The target is a DUF4376 domain-containing protein from the Stutzerimonas stutzeri subgroup, and the sequence shown may be just one domain of it.

Target sequence: MDEDRLMIMRNLRYNSLGSIDCEIDHQVFGWIPFTASASDSEPQGRQAYEAAIAGIYGAIAPYDAPQPKTTDIHREKHTAINEACEAAITAGFTSDALGSSHLYASQLDDQLNLTGAVLRGLDMPYACRDEQGVKDFRMHTAEQLRHVGDDFTLYKLQLLQHANALKQQLDAALDDGDLVALESITWEAPQS

The binder is a minibinder of 84 residues, starting from this sequence: MSGKRIMVRNGKTVKELTEDELRELFRFFGKQFKNSPDLKIYYPELAEGFKKADEQDTIAAKVEKLNRVFEADGFPQIKLWVEE

The site is built from target strands, which include N15, D21 to I24 and W31 to T35, and from loops carrying S16, L17, H26 to G30, D40 to E42 and P66. The starting binder meets it mainly with its first two helices. All structures and binding effects here are computational predictions, with no experimental measurement behind them. Each variant is compared with the working design, the best one so far.

## Variant 1: K40R

Our model estimates that K40R boosts binding. Position 40, in the binder's second helix, keeps its positive charge and has no steady target contact as either lysine or arginine. Elsewhere, binder F28 gains packing against target E42 and Q44, while binder K31 loses its salt bridge to target D40. These mixed changes do not clearly explain the gain. K40R enters the working design.

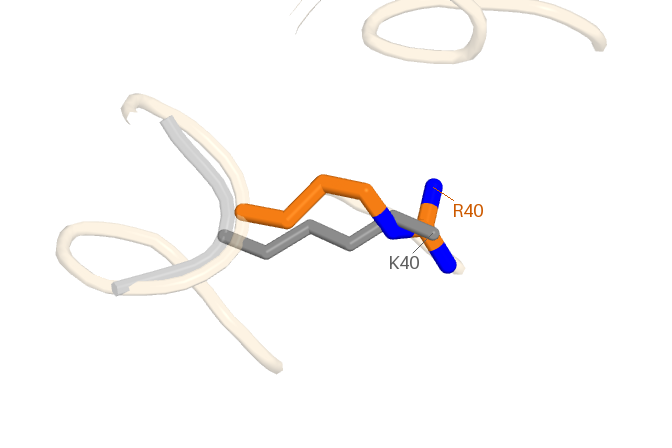
K40R, with no target residue near enough to draw; close-ups show the old side chain in gray, the new one in orange and target residues in blue. Each close-up shows one of several predicted models, with close polar atoms joined by dashes; some don't hold up in repeat predictions, and the text doesn't count them.

## Variant 2: F29Y/I78V

The F29Y/I78V variant is predicted to bind much less strongly. In the first helix, binder F29 rests against target I24, H26, F29 and I32, and tyrosine keeps those partners. In the third strand, valine still touches target F29, as isoleucine does. A hydroxyl may be unwelcome in this largely nonpolar patch, or the smaller valine may loosen the packing, but the two effects cannot be separated. The working design is unchanged.

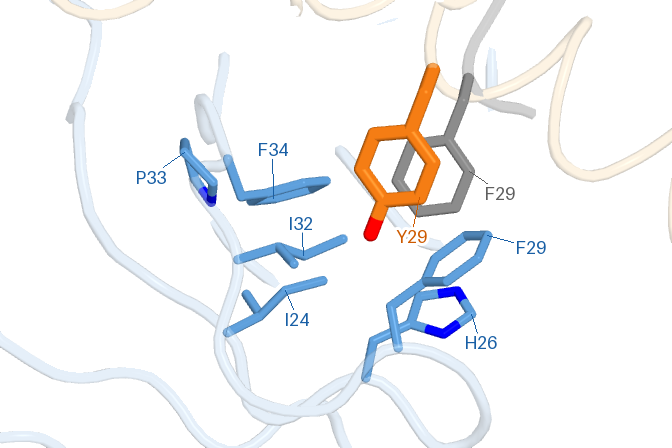
F29Y beside target I24, H26, F29 and I32.

## Variant 3: F28E/I78H

The thing to know about F28E/I78H is that it is predicted to weaken the interaction greatly. Binder F28, in the first helix, lies against target M7, F34, E42 and Q44, and binder I78 against target F29. The variant has no reliable modelled pose. Plausibly, polar side chains suit these packing positions poorly, and glutamate would also bring a negative charge near target E42. Neither replacement is kept.

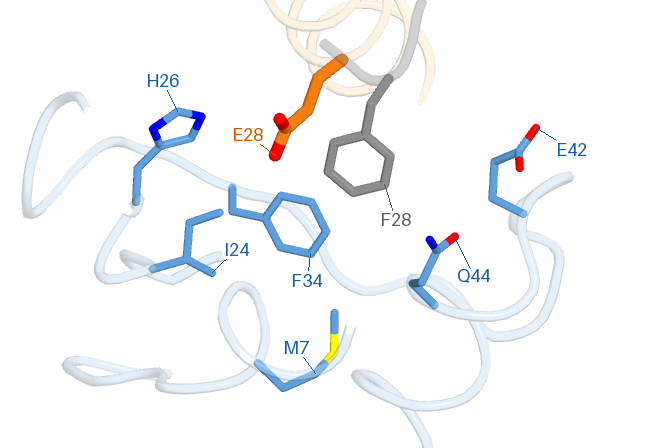
F28E among target M7, F34, E42 and Q44.

## Variant 4: F29L/I41V

Taken as a pair, F29L/I41V appears to favor binding in the model. Leucine gives up the broad contact of binder F29 and only grazes target P33, while valine at 41, in the second helix, keeps the contact with target P66. The binder shifts, so that its F28 takes over target I24 and I32 and its L17 reaches target F29, although its R27 loses a salt bridge to target E42. Smaller side chains may let the surfaces settle into a better fit. Both replacements are carried forward.

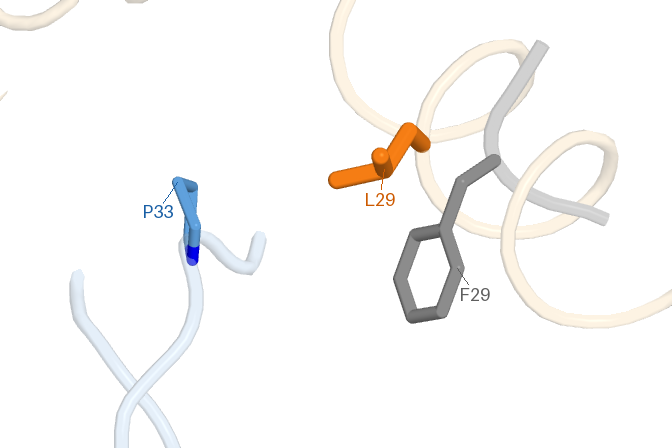
F29L near target P33, with the old binder laid onto the new pose.

## Variant 5: Y42R/Y43H

Our model estimates that Y42R/Y43H sharply diminishes binding. Binder Y42, in the second helix, hydrogen-bonds to target R13 and packs against R13 and P66. Arginine keeps P66 and bonds to the backbone of target D64, but sets its positive charge beside R13. In the following loop, histidine retains target P33 but loses the hydrogen bond and packing that binder Y43 makes with target E23. Repulsion, the lost bond or both may be responsible, and the pair is dropped.

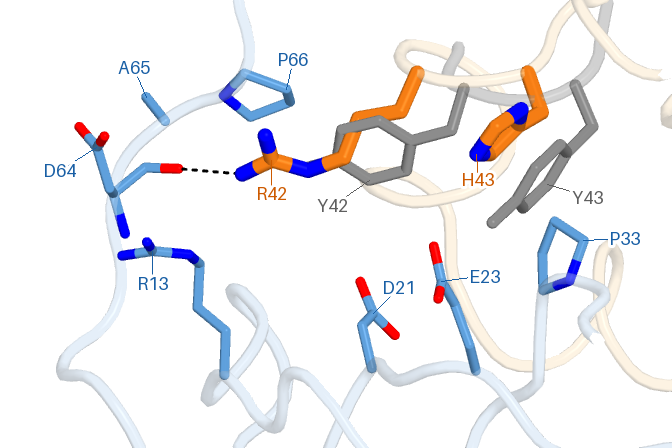
Y42R/Y43H with target R13, E23, P33, D64 and P66.

## Variant 6: Y42T/V63L

The Y42T/V63L variant is predicted to bind more strongly. Threonine gives up the tyrosine's contacts with target R13 and P66, and position 63, in the fourth helix, has no steady target contact before or after. Elsewhere, binder R27 regains its salt bridge to target E42, and the backbone of binder L39 hydrogen-bonds to target D21. The benefit may be indirect, through better seating of the binder or altered packing within it. Both replacements join the working design.

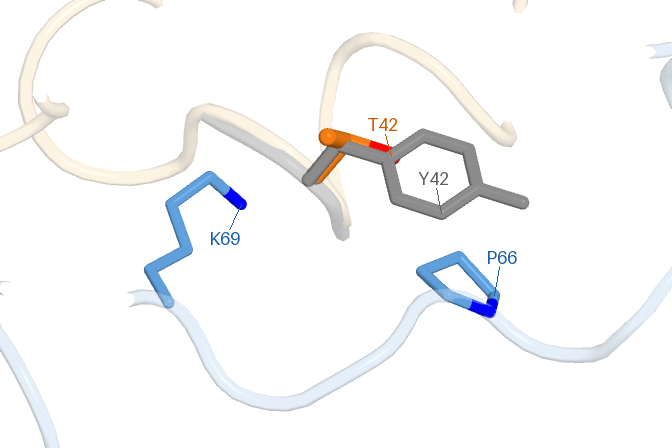
Y42T near target P66 and K69, with the old binder laid onto the new pose.

## Variant 7: S36N/D73R

For S36N/D73R, the thing to know is that the predicted interaction is far weaker. Binder S36, in the loop between the first two helices, hydrogen-bonds to target N15 and D21. Asparagine loses these and bonds to the backbone of target T35 instead. The pose shifts, and binder F28 leaves target F34. The longer amide may not fit where the hydroxyl does, though the charge reversal at 73, a fourth-helix position without steady target contact, could also matter. Neither is retained.

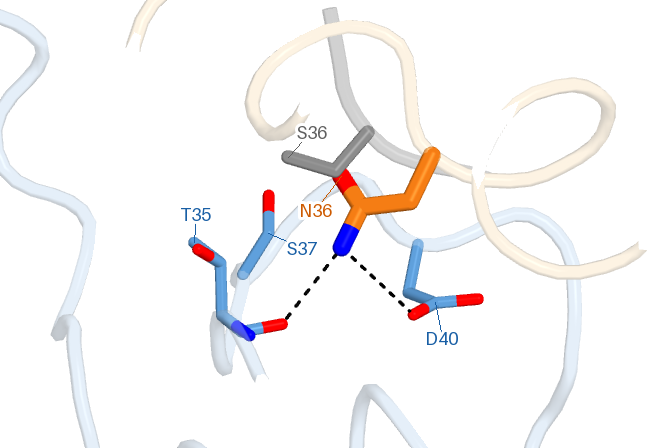
S36N near target T35, S37 and D40, with the old binder laid onto the new pose.

## Variant 8: V41F/F70H

Taken together, V41F/F70H appears strongly to disfavor binding in the prediction. Binder V41 touches target P66, and binder F70, in the fourth helix, rests on target I32. The model cannot place the variant with confidence. A ring at 41 may crowd the proline, and histidine is a more polar partner for isoleucine than phenylalanine is. The working design stands.

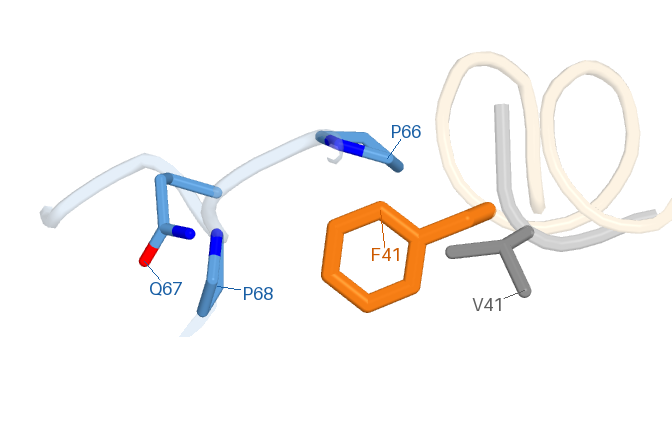
V41F beside target P66, Q67 and P68.

## Variant 9: V8I/T42L

Our model estimates that V8I/T42L diminishes binding. In the binder's first strand, isoleucine adds target V28 to the valine's contact with target F29. Leucine at 42 reaches target P66, which threonine does not. However, binder L17 leaves target F29, and binder L39 loses its backbone bond to target D21. Added bulk may thus displace more useful contacts than it creates. The pair is set aside.

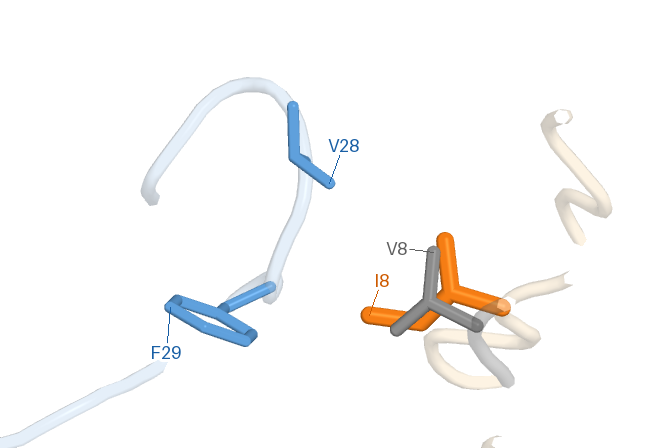
V8I against target V28 and F29.

## Variant 10: D73N/F75H

The D73N/F75H variant is expected to bind far less strongly, and its pose is uncertain. Binder F75, in the loop after the fourth helix, covers target E23, W31, I32 and P33, a mostly nonpolar surface that the smaller, more polar histidine may suit poorly. Asparagine also removes the charge of binder D73, so the loss cannot be assigned to position 75 alone. Neither replacement is kept.

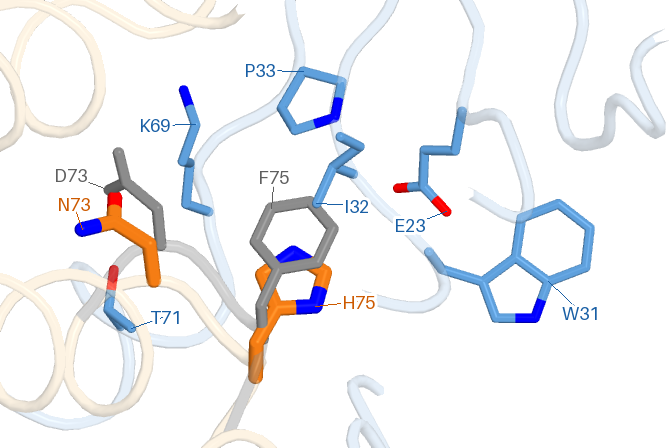
D73N/F75H with target E23, W31, I32, P33, K69 and T71, the variant laid onto the earlier design's pose.

## Variant 11: D73K

The thing to know about D73K is that it greatly weakens the predicted interaction, leaving no dependable pose. Binder D73 has no steady target contact, so the contacts do not explain this. The aspartate may support the local structure at the end of its helix, or complement the nearby target K69. Since this replacement acts alone, position 73 could also account for part of the losses with D73R and D73N. Aspartate stays.

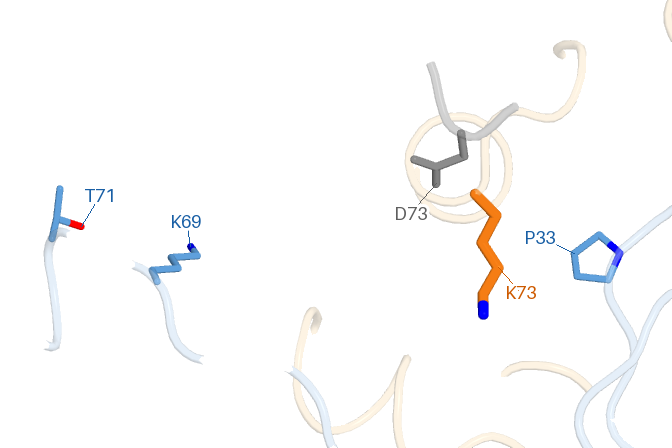
D73K near target P33, K69 and T71.

## Variant 12: K31Y/G74Y

As a pair, K31Y/G74Y appears in the model to disfavor binding heavily, and no convincing pose emerges. Binder K31, in the first helix, forms salt bridges with target D40 and E42 and a hydrogen bond with S41. Neutral tyrosine cannot pair with these charges. Binder G74 has no steady target contact, but its loop may need the backbone freedom of glycine. Both original residues remain.

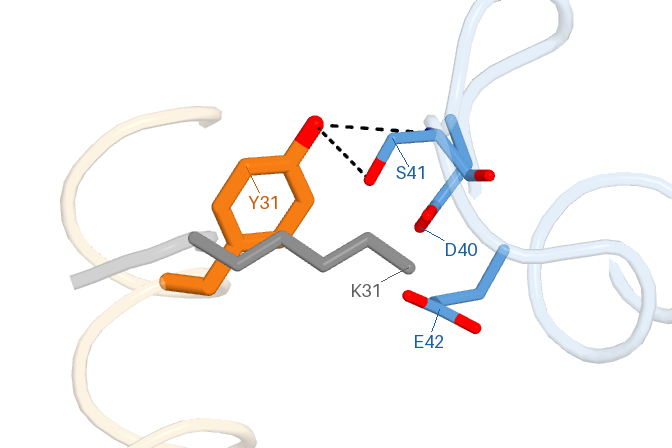
K31Y facing target D40, S41 and E42.

## Variant 13: V14I/D73E

Our model estimates that V14I/D73E greatly diminishes binding, with the pose left in doubt. Neither binder V14, in the second strand, nor binder D73 steadily touches the target, so contacts offer no explanation. Glutamate preserves the negative charge, which suggests that the short reach of aspartate matters too, unless V14I causes the loss. The working design is unchanged.

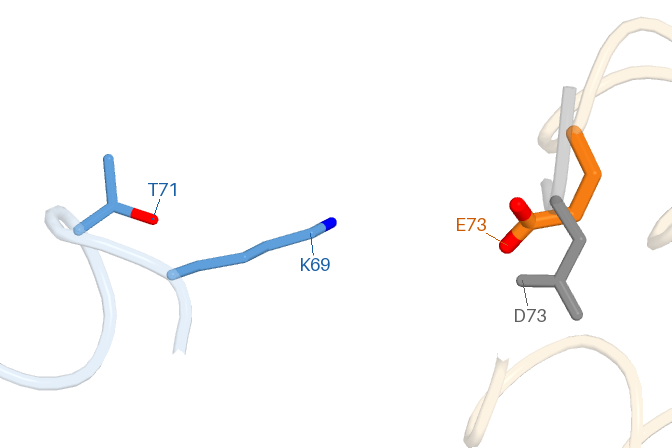
D73E near target K69 and T71.

## Variant 14: P37L

The P37L variant is predicted to bind much less strongly and cannot be reliably positioned. Binder P37 opens the second helix and lies against target L17. Leucine is also nonpolar, but it is larger and lacks the ring that restrains the backbone. Proline may therefore provide both a compact contact and a shape that presents binder S36 and D38 to the target. It is retained.

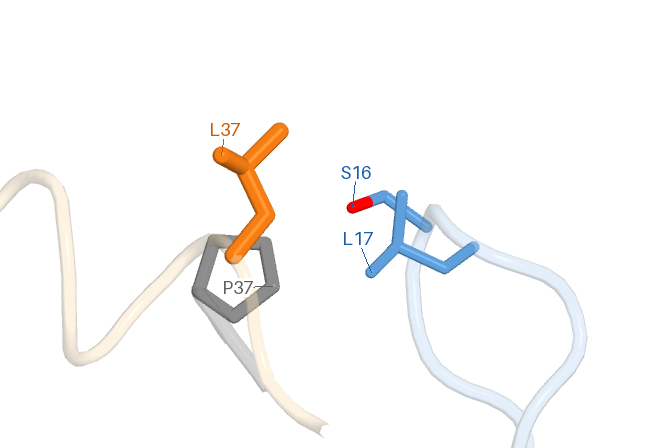
P37L beside target S16 and L17.

## Variant 15: S36G/F70L

The thing to know about S36G/F70L is that it is expected to weaken the interaction severely. Without the serine hydroxyl, position 36 loses its hydrogen bonds and only brushes target N15, D21 and T35. Leucine at 70 has no steady hold on target I32, and the backbone bond from binder L39 to target D21 also disappears. Either lost side chain could explain the result, and neither replacement is adopted.

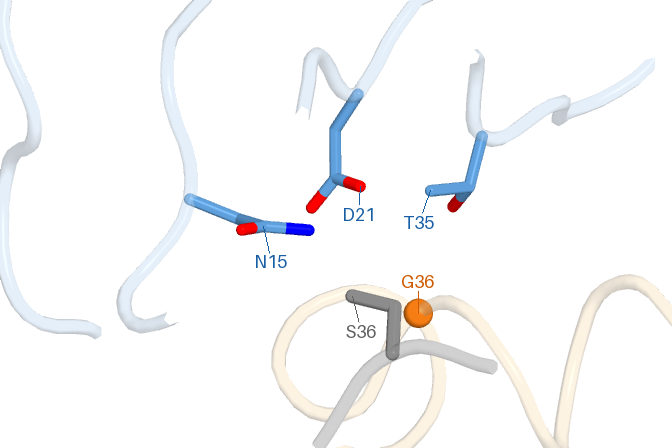
S36G with target N15, D21 and T35.

## What the target wants

The best design is variant 6, carrying F29L/K40R/I41V/Y42T/V63L. It is predicted to bind far better than the start, with a confidently modelled interface.

Final sequence: MSGKRIMVRNGKTVKELTEDELRELFRFLGKQFKNSPDLRVTYPELAEGFKKADEQDTIAAKLEKLNRVFEADGFPQIKLWVEE

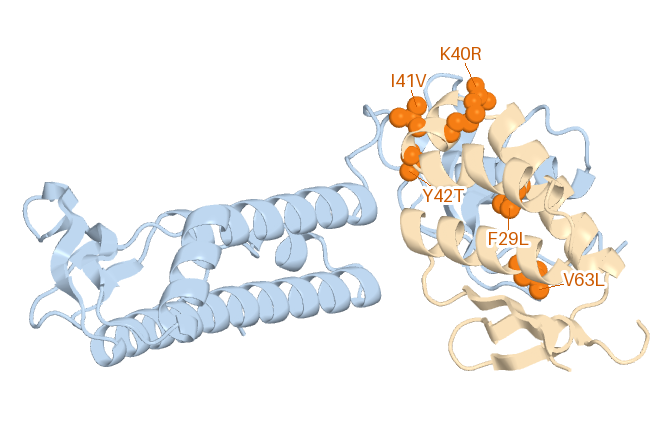
The final complex, with the target in pale blue, the binder in pale orange and side chains that differ from the start as orange spheres.

The predictions favor nonpolar cover for the target's I24, F29 and W31 to F34. Aromatic rings at binder positions 28, 70 and 75 provide much of it, while binder V8, L17 and L25 gather around target F29.

Around this patch, they favor matched polar groups: positive binder R27 and K31 at the acidic loop of target D40 to E42, a small hydroxyl at binder 36 for target N15 and D21, and binder Y43 for target E23. Most of these preferences are inferred from paired replacements. Single replacements support arginine at binder 40, proline at 37 and aspartate over lysine at 73.

The modelled designs fare best with leucine at binder 29 and small side chains at 41 and 42. The predictions argue against polar substitutes for the interface phenylalanines, extra bulk near target P66, positive charge beside target R13, and treating a residue such as binder D73 as free to change because it lacks a steady contact.